The target is a DUF4926 domain-containing protein: MEFNQYDVVKVLEIHNPEKLKGCGSGIGYSSPKIGDIGTIVEIYTDPFLGYDIECSDEQGITKWLTTFQPSEIKMELV

The starting binder is a nanobody, numbered sequentially along its chain: QVQLVESGGGLVQAGGSLRLSCAASGATSSIKYMTWFRQAPGKEREFVAAVKTSGGRTTYLPSVKGRFTISRDNAKNTVYLQMSSLKPEDTAVYYCGGLIRPTYSPGDENSYWGQGTQVTVSS

Folding the sequences together gives this model.
């Protein structure tokens, strides 16, 4: 499935979630979770395809913003 | 290669204000977000604020929203964190980060970091 910038997506699966728990440079106050609704805010093609996905809380504050390669996540358009 | 140098930390009484600066130099064109993270003794490093280098969109840790403001001076390649209404729980070493990609994954190829500046808020 092909995704575009500003698509709204639902997180269905997160593959190897321990890689996502590292002390890295993730933006926000929580980790991605299955069932979260996010927006693709940036698409990278170099060196490889990646999506920055942003999930916000009910007040519009970013819960998390992180990059995923297609192999790291299963998601569907909302 | 990117170098980030923080400054402006110090000792301040609760309710006070400080302005942190982060001067960026080198090959900065790949950086998508300029950020501040902080680490208090015995705690994990936590996200504080970010600004997107294109468009200037900002986001904040909820506990600092309304008290802290991140901003960028593109001409000077410098990012600021204006901190007001400071509380003792804001005491930490504050790190400026330049992110190529925001990720929880290990590996430093996606980010650059300064050495940090100490902020101490006394009651």
């Amino acid at each position: 499935m092909e995704f575009n910038q500003y698509d709204v997506v639902k997180v269905l699966e997160i593959h190897n979630p321990e890689k996502l728990k590292g002390c890295g440079s993730g933006i926000g106050y929580s980790s991605p979770k299955i069932g979260d609704i996010g927006t693709i805010v940036e698409i990278y093609t170099d060196p490889f395809l990646g999506y920055d996905i942003e999930c916000s809380d009910e007040q519009g504050i970013t819960k998390w913003l992180t990059t995923f390669q297609p192999s790291e996540i299963k998601m569907e358009l909302v | 290669q990117v170098q980030l140098v923080e400054s402006g930390g110090g000792l301040v009484q609760a309710g006070g204000s400080l302005r942190l600066s982060c001067a960026a130099s080198g090959a900065t064109s790949s950086i998508k977000y300029m950020t501040w993270f902080r680490q208090a003794p015995g705690k994990e490093r936590e996200f504080v604020a970010a600004v997107k280098t294109s468009g200037g969109r900002t986001t904040y840790l909820p506990s600092v929203k309304g008290r802290f403001t991140i901003s960028r001076d593109n001409a000077k390649n410098t990012v600021y964190l204006q901190m007001s209404s400071l509380k003792p729980e804001d005491t930490a070493v504050y790190y400026c980060g330049g992110l190529i990609r925001p990720t929880y994954s290990p590996g430093d190829e996606n980010s650059y970091w300064g050495q940090g500046t100490q902020v101490t808020v006394s009651s």

All structures and outcomes here come from comparing computed models, not from measurements.

Round 1. In the binder's CDR3, L99 rests on target S25 and I27, and Y104 on target L20, G26, P32 and T66. Is predicted binding enhanced by L99→R with Y104→W?

Prediction: No, essentially unaltered, so the starting design stays. The binder shifts: R99 forms a salt bridge with target D52 and W104 moves to target F48, while binder P102 loses packing against target I27, D52 and L65. Gains and losses may cancel.

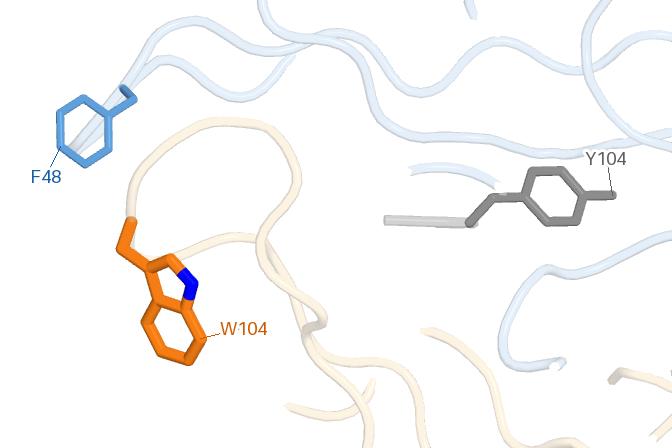
Y104→W near target F48, with the old side chain gray, the new one orange and target residues blue. Here and below, any dashes link polar atoms that lie close in one sampled model; the text counts only contacts that most of the models share.

Round 2. Binder Y33, in CDR1, lies against target I27 and L65, while S105, in CDR3, grazes target K19 and G24. Is Y33→K with S105→D favourable or unfavourable?

Prediction: Strongly unfavourable. No reliable binding arrangement emerges. A charge beside two hydrophobic side chains is a plausible cause, though neither mutation is tested alone.

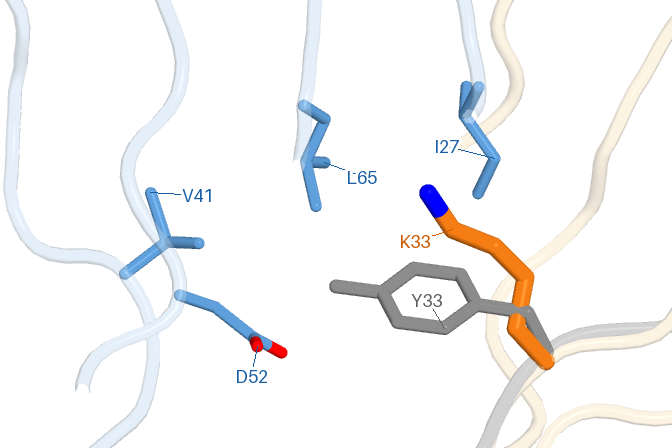
Y33→K with target I27, V41, D52 and L65.

Round 3. Binder K52, in CDR2, forms a salt bridge with target E42, and Y104 touches target L20, G26, P32 and T66. Would K52→L with Y104→S improve on the best design so far?

Prediction: No, roughly equal. The bridge disappears and S104 only skims the target, but new hydrogen bonds, including binder Y33 to target D52, may compensate.

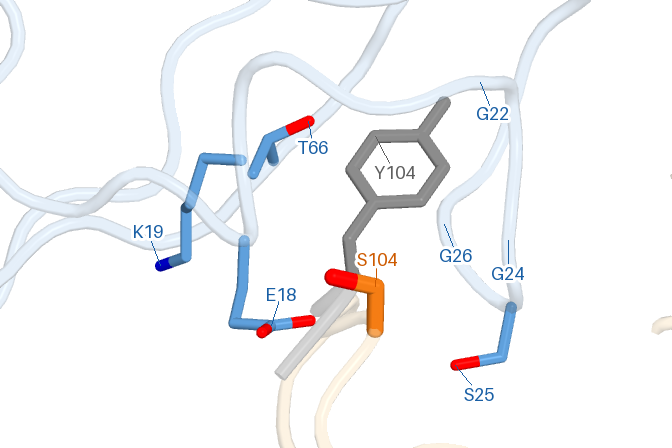
Y104→S with target E18, G24, S25 and G26.

Round 4. Binder Y104 still lies on target L20, G26, P32 and T66. Does Y104→R alone enhance predicted binding?

Prediction: Yes, enhanced, and the mutation is carried forward. R104 holds no consistent contact in this model, so the contacts do not explain the gain.

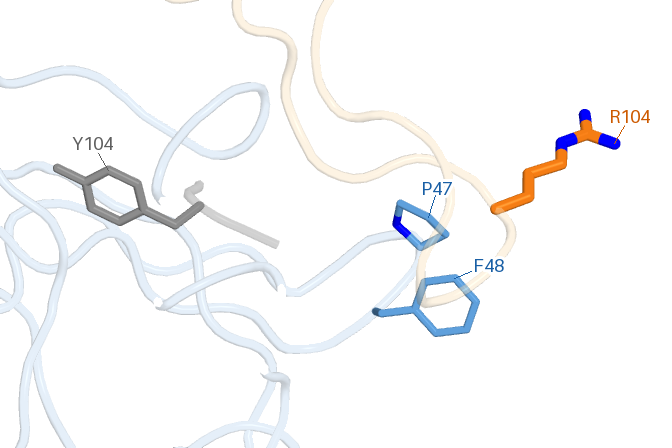
Y104→R with target P47 and F48.

Round 5. Neither R104 nor N110, both in the binder's CDR3, has a steady partner on the target. Is R104→M with N110→D favourable or unfavourable?

Prediction: Unfavourable. M104 meets target K19 and C23, while D110 stays unengaged. Both mutations make the binder more negative, which may suit this acidic target poorly.

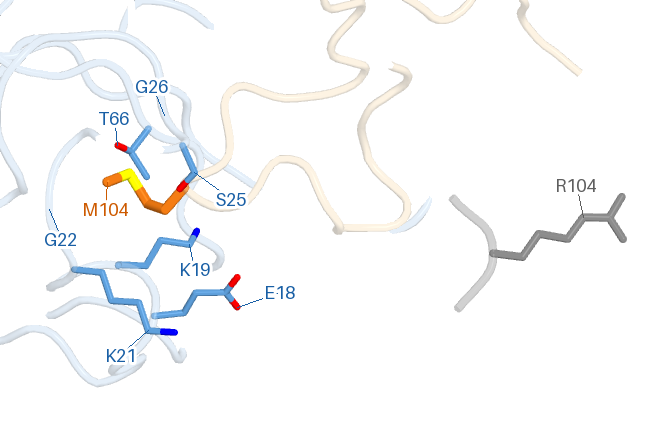
R104→M with target E18, K19, K21 and G22.

Round 6. Binder P102, in CDR3, now only brushes target Y44 and T67. Would P102→Y be an improvement?

Prediction: No, a large step backward. Y102 packs against target Y44 and binder R104 pairs with target E72, but the binder is repositioned. Proline's rigid backbone may have held the loop in a useful shape.

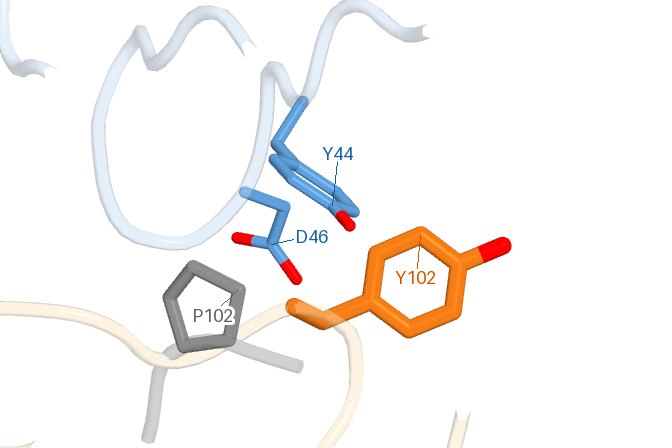
P102→Y with target Y44 and D46.

Round 7. Binder L99 sits against target S25 and I27, and P102 lightly touches target Y44 and T67. Is predicted binding enhanced by L99→Y with P102→M?

Prediction: No, diminished. Y99 keeps contact with target I27 and hydrogen-bonds to the backbone of target G24 and G26, while M102 grazes target T67. Losing proline may outweigh the new bonds, in line with round 6.

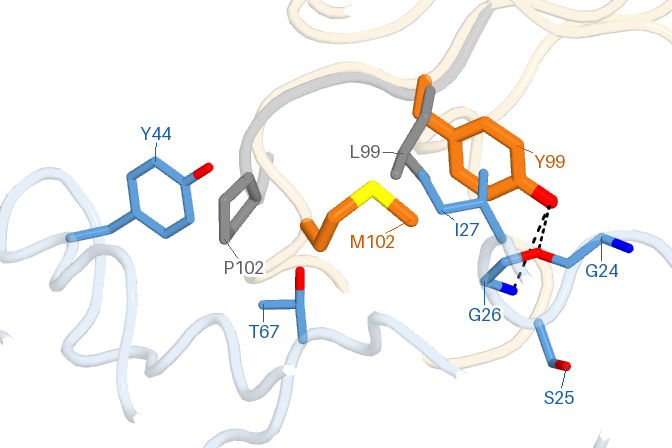
P102→M and L99→Y with target G24, G26, I27 and T67.

Round 8. Binder T35, in CDR1, just reaches target I27. Is T35→W favourable or unfavourable?

Prediction: Strongly unfavourable. The binder can no longer be placed with confidence. There is probably too little room for tryptophan so close to the target loop carrying I27.

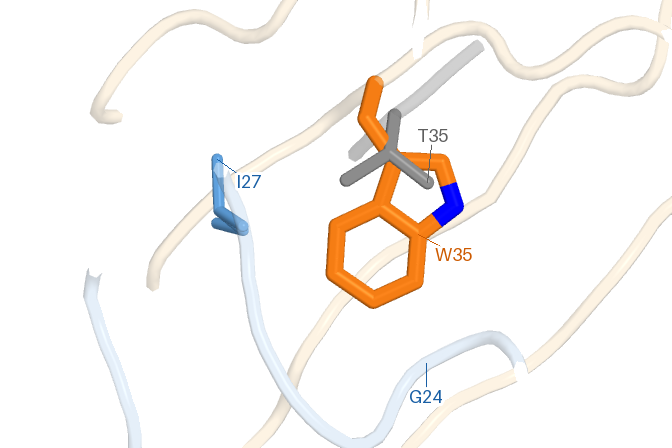
T35→W with target G24 and I27.

Round 9. Binder L99 contacts target S25 and I27, while R104 lacks a regular partner. Would L99→F with R104→W improve on the best design so far?

Prediction: No, roughly equal, and neither is kept. F99 rests on target I27, and W104 on target G24 and S25, with a backbone hydrogen bond to the latter. Loss of the bridge from binder K52 to target E42 may offset this.

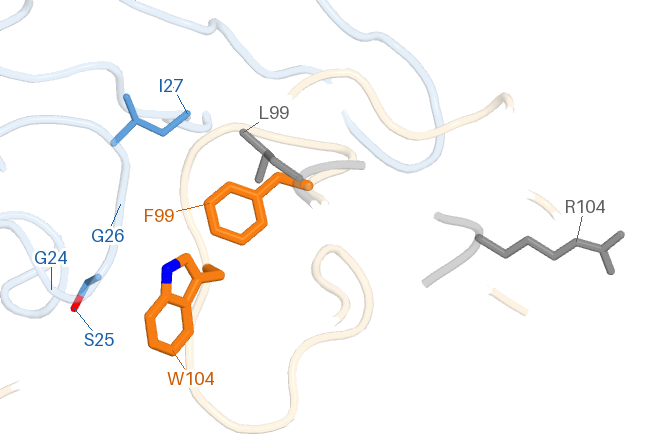
R104→W and L99→F with target G24, S25, G26 and I27.

Round 10. The ring of binder Y33 covers target I27 and L65. Does Y33→G enhance predicted binding?

Prediction: No, it is greatly diminished, with no dependable placement of the binder. This lone mutation shows that the tyrosine matters, probably by shielding the hydrophobic pair, although glycine may also loosen CDR1.

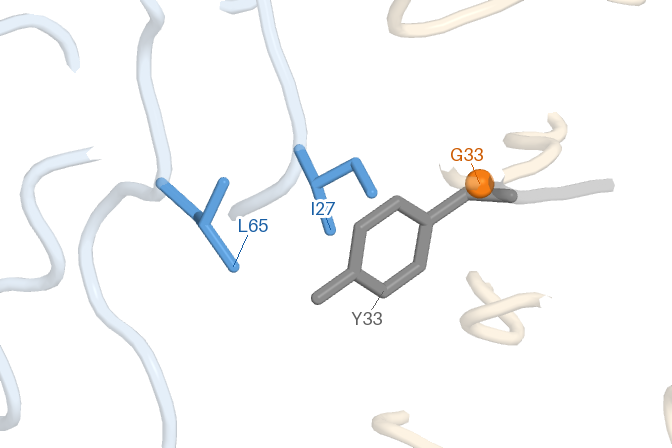
Y33→G with target I27 and L65.

Round 11. Binder A50, in CDR2, touches target I27, while T103, in CDR3, currently has no lasting contact. Is A50→Q with T103→N favourable or unfavourable?

Prediction: Unfavourable. Q50 still meets target I27, N103 skims target K19, S25 and G26, and binder Y33 gains a hydrogen bond to target D52. A larger, polar residue may fit poorly against isoleucine, but either mutation could be responsible.

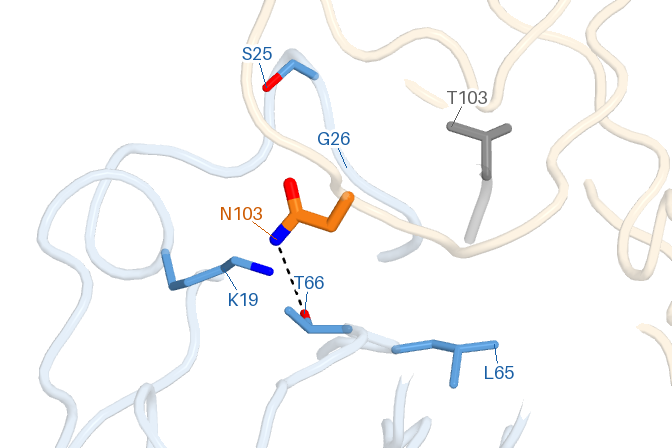
T103→N with target K19, S25 and G26.

Round 12. Binder Y33 leans on target I27 and L65. Would Y33→E be an improvement?

Prediction: No, a large step backward. No convincing complex forms in the model. Glutamate is costly to bury against hydrophobic residues, and nearby target D52 may repel it.

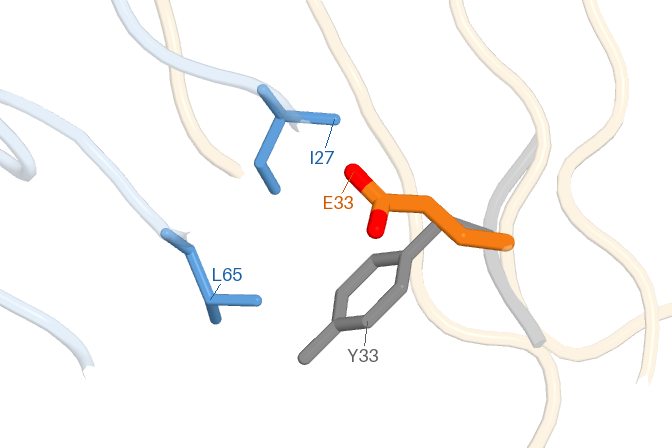
Y33→E with target I27 and L65.

Round 13. Binder R101, in CDR3, lies along target Y44 and hydrogen-bonds to the backbone of target D46, while R104 has no fixed partner. Is predicted binding enhanced by R101→L with R104→Y?

Prediction: No, diminished. The binder shifts, L101 hardly reaches target Y44, and Y104 settles on target F48 and Q69. Leucine's side chain cannot donate a hydrogen bond, which may matter, but this variant also reverses the helpful mutation of round 4.

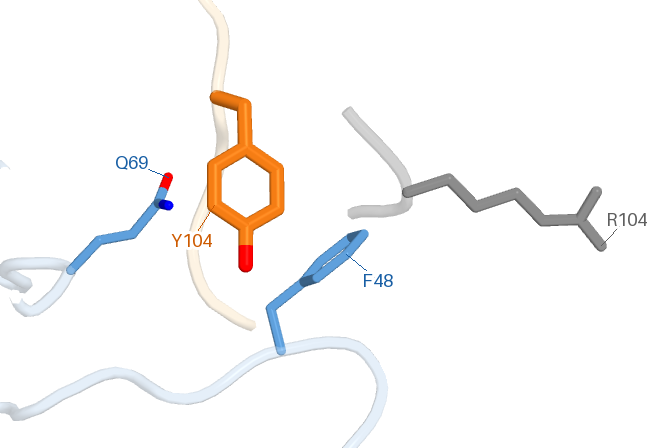
R104→Y with target F48 and Q69.

Round 14. Binder T59, in CDR2, sits against target T62, and N110 makes no stable contact. Is T59→N with N110→D favourable or unfavourable?

Prediction: Unfavourable. N59 keeps the packing and adds a hydrogen bond to the backbone of target T62, while D110 remains free, so the contacts leave the loss unexplained. N110→D also appeared in round 5, making it suspect without isolating it.

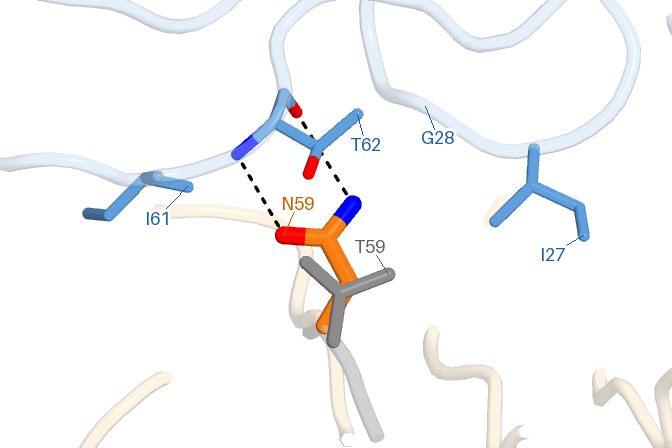
T59→N with target I27, G28, I61 and T62.

Round 15. Binder I31, in CDR1, and P106, in CDR3, both lack persistent target contacts. Would I31→L with P106→E improve on the best design so far?

Prediction: Yes, an improvement, and both are kept. L31 stays unengaged and E106 merely brushes target E18. Elsewhere, binder F37 and R104 gain packing against target G26, and the backbone of binder T103 hydrogen-bonds to target K19. The benefit may come indirectly through loop shape, and added negative charge is evidently not always costly.

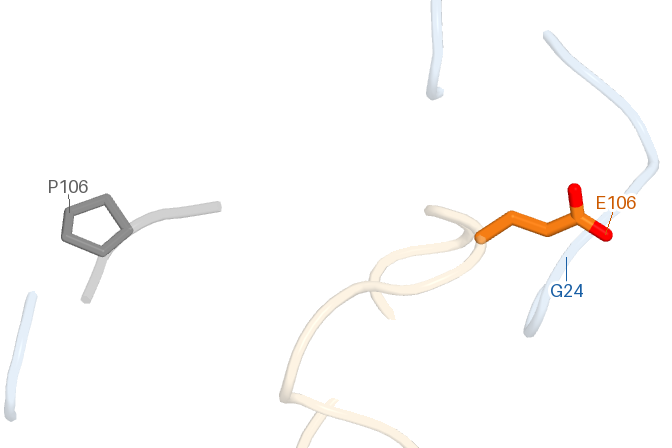
P106→E with target G24.

Round 16. Binder L99 touches target I27, while N110 still has no steady partner. Is predicted binding enhanced by L99→F with N110→Y?

Prediction: Yes, enhanced, and both are carried forward. F99 stays on target I27, Y110 grazes target P47 and F48, and binder R101 gains a hydrogen bond to the backbone of target F48. Y110 may help settle this edge of the interface, but L99→F was tried earlier with a different partner and background, so the credit cannot be divided.

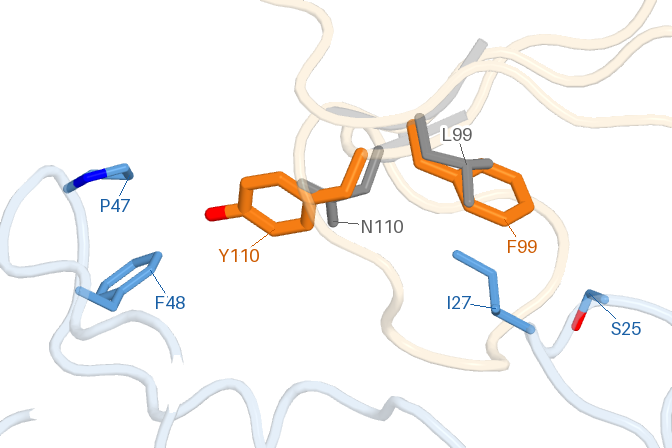
L99→F and N110→Y with target S25, I27, P47 and F48.

Round 17. Binder Y33 packs against target I27 and L65, and the backbone of T103 hydrogen-bonds to target K19. Is Y33→R with T103→N favourable or unfavourable?

Prediction: Strongly unfavourable. The binder's position becomes uncertain, as in every other variant with a charge at position 33. Loss of the aromatic ring is the likelier cause, though T103→N may contribute.

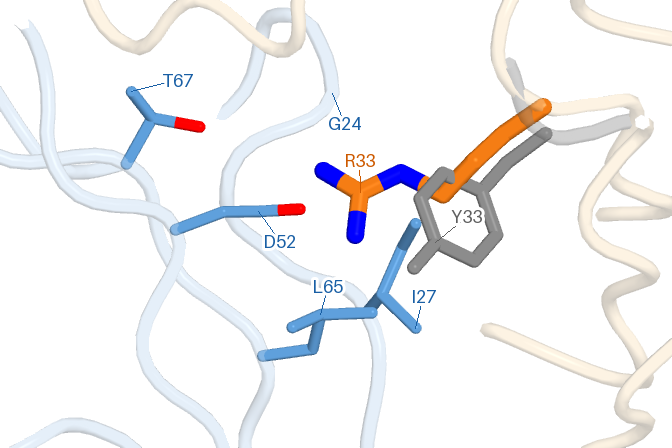
Y33→R with target I27, D52 and L65.

Round 18. Binder Y33 contacts target I27 and L65, while T59 packs against target T62 and hydrogen-bonds to its side chain and backbone. Would Y33→W with T59→Y be an improvement?

Prediction: No, a large step backward. W33 keeps both partners, and Y59 touches target I27, T62 and L65 but loses the hydrogen bonds. Binder T35 and F99 leave target I27, and binder K65 leaves target I61, suggesting that the larger rings crowd out their neighbours.

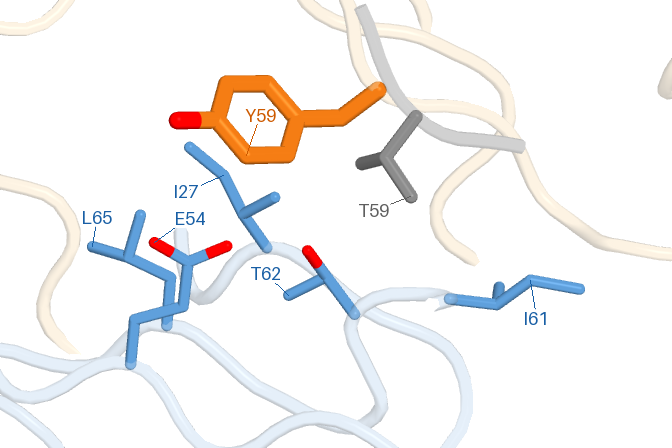
T59→Y with target I27, I61, T62 and L65.

Round 19. Binder Y33 rests on target I27 and L65, and R57, in CDR2, forms a salt bridge with target E54. Is predicted binding enhanced by Y33→F with R57→K?

Prediction: No, greatly diminished. Both new residues keep those contacts, yet the binder shifts. Its K32 trades target E42 for D52, T35 loses target I27, and T59 loses its bond to the backbone of target T62. The tyrosine hydroxyl or arginine's broad charged tip may help set the orientation.

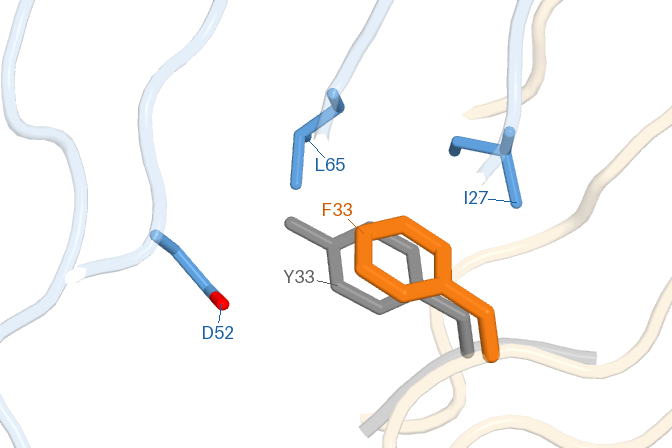
Y33→F with target I27, D52 and L65.

The best design overall comes from round 16 and carries I31→L, L99→F, Y104→R, P106→E and N110→Y. It is predicted to be far better than the start, with a confidently modelled interface.

Its sequence is: QVQLVESGGGLVQAGGSLRLSCAASGATSSLKYMTWFRQAPGKEREFVAAVKTSGGRTTYLPSVKGRFTISRDNAKNTVYLQMSSLKPEDTAVYYCGGFIRPTRSEGDEYSYWGQGTQVTVSS

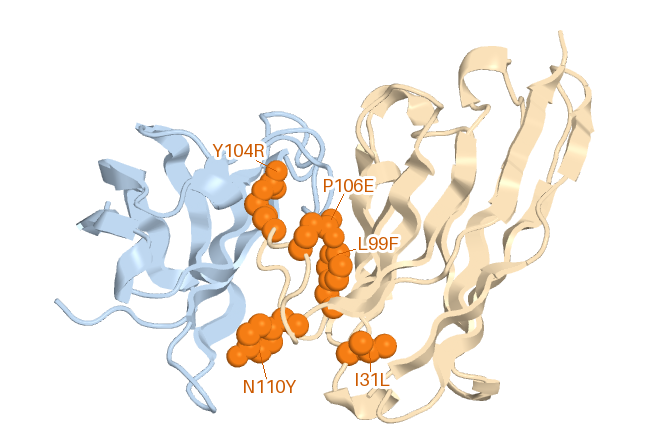
The final complex, with the target pale blue, the binder pale orange and side chains that differ from the start as orange spheres.

The predictions favour a binder that surrounds target I27 with uncharged side chains: aromatic Y33, F47 and F99, and small T35 and A50. Binder Y33 also covers target L65, and every variant replacing it fares far worse. Framework residues F37, R45 and W113 hold the adjoining target loop from G24 to G26, though none was mutated.

Around this core, the models favour basic binder residues at 32 and 57, facing target E42 and E54, and a threonine at 59 that hydrogen-bonds to target T62. In CDR3, they favour R101 reaching the target backbone at D46 and F48, a rigid P102, and arginine at 104. R104 has no steady contact when introduced, but in the final model it lies against target K19, G26, S31, P32 and T66. Binder L31 with E106, and F99 with Y110, are supported only as pairs.

The predictions argue against charge or glycine at binder position 33, bulk at 35 and replacing P102. With less certainty, because the mutations came in pairs, they also disfavour other aromatics at 33, aspartate at 110 and the substitutions tried at A50, R57, T59, R101 and T103.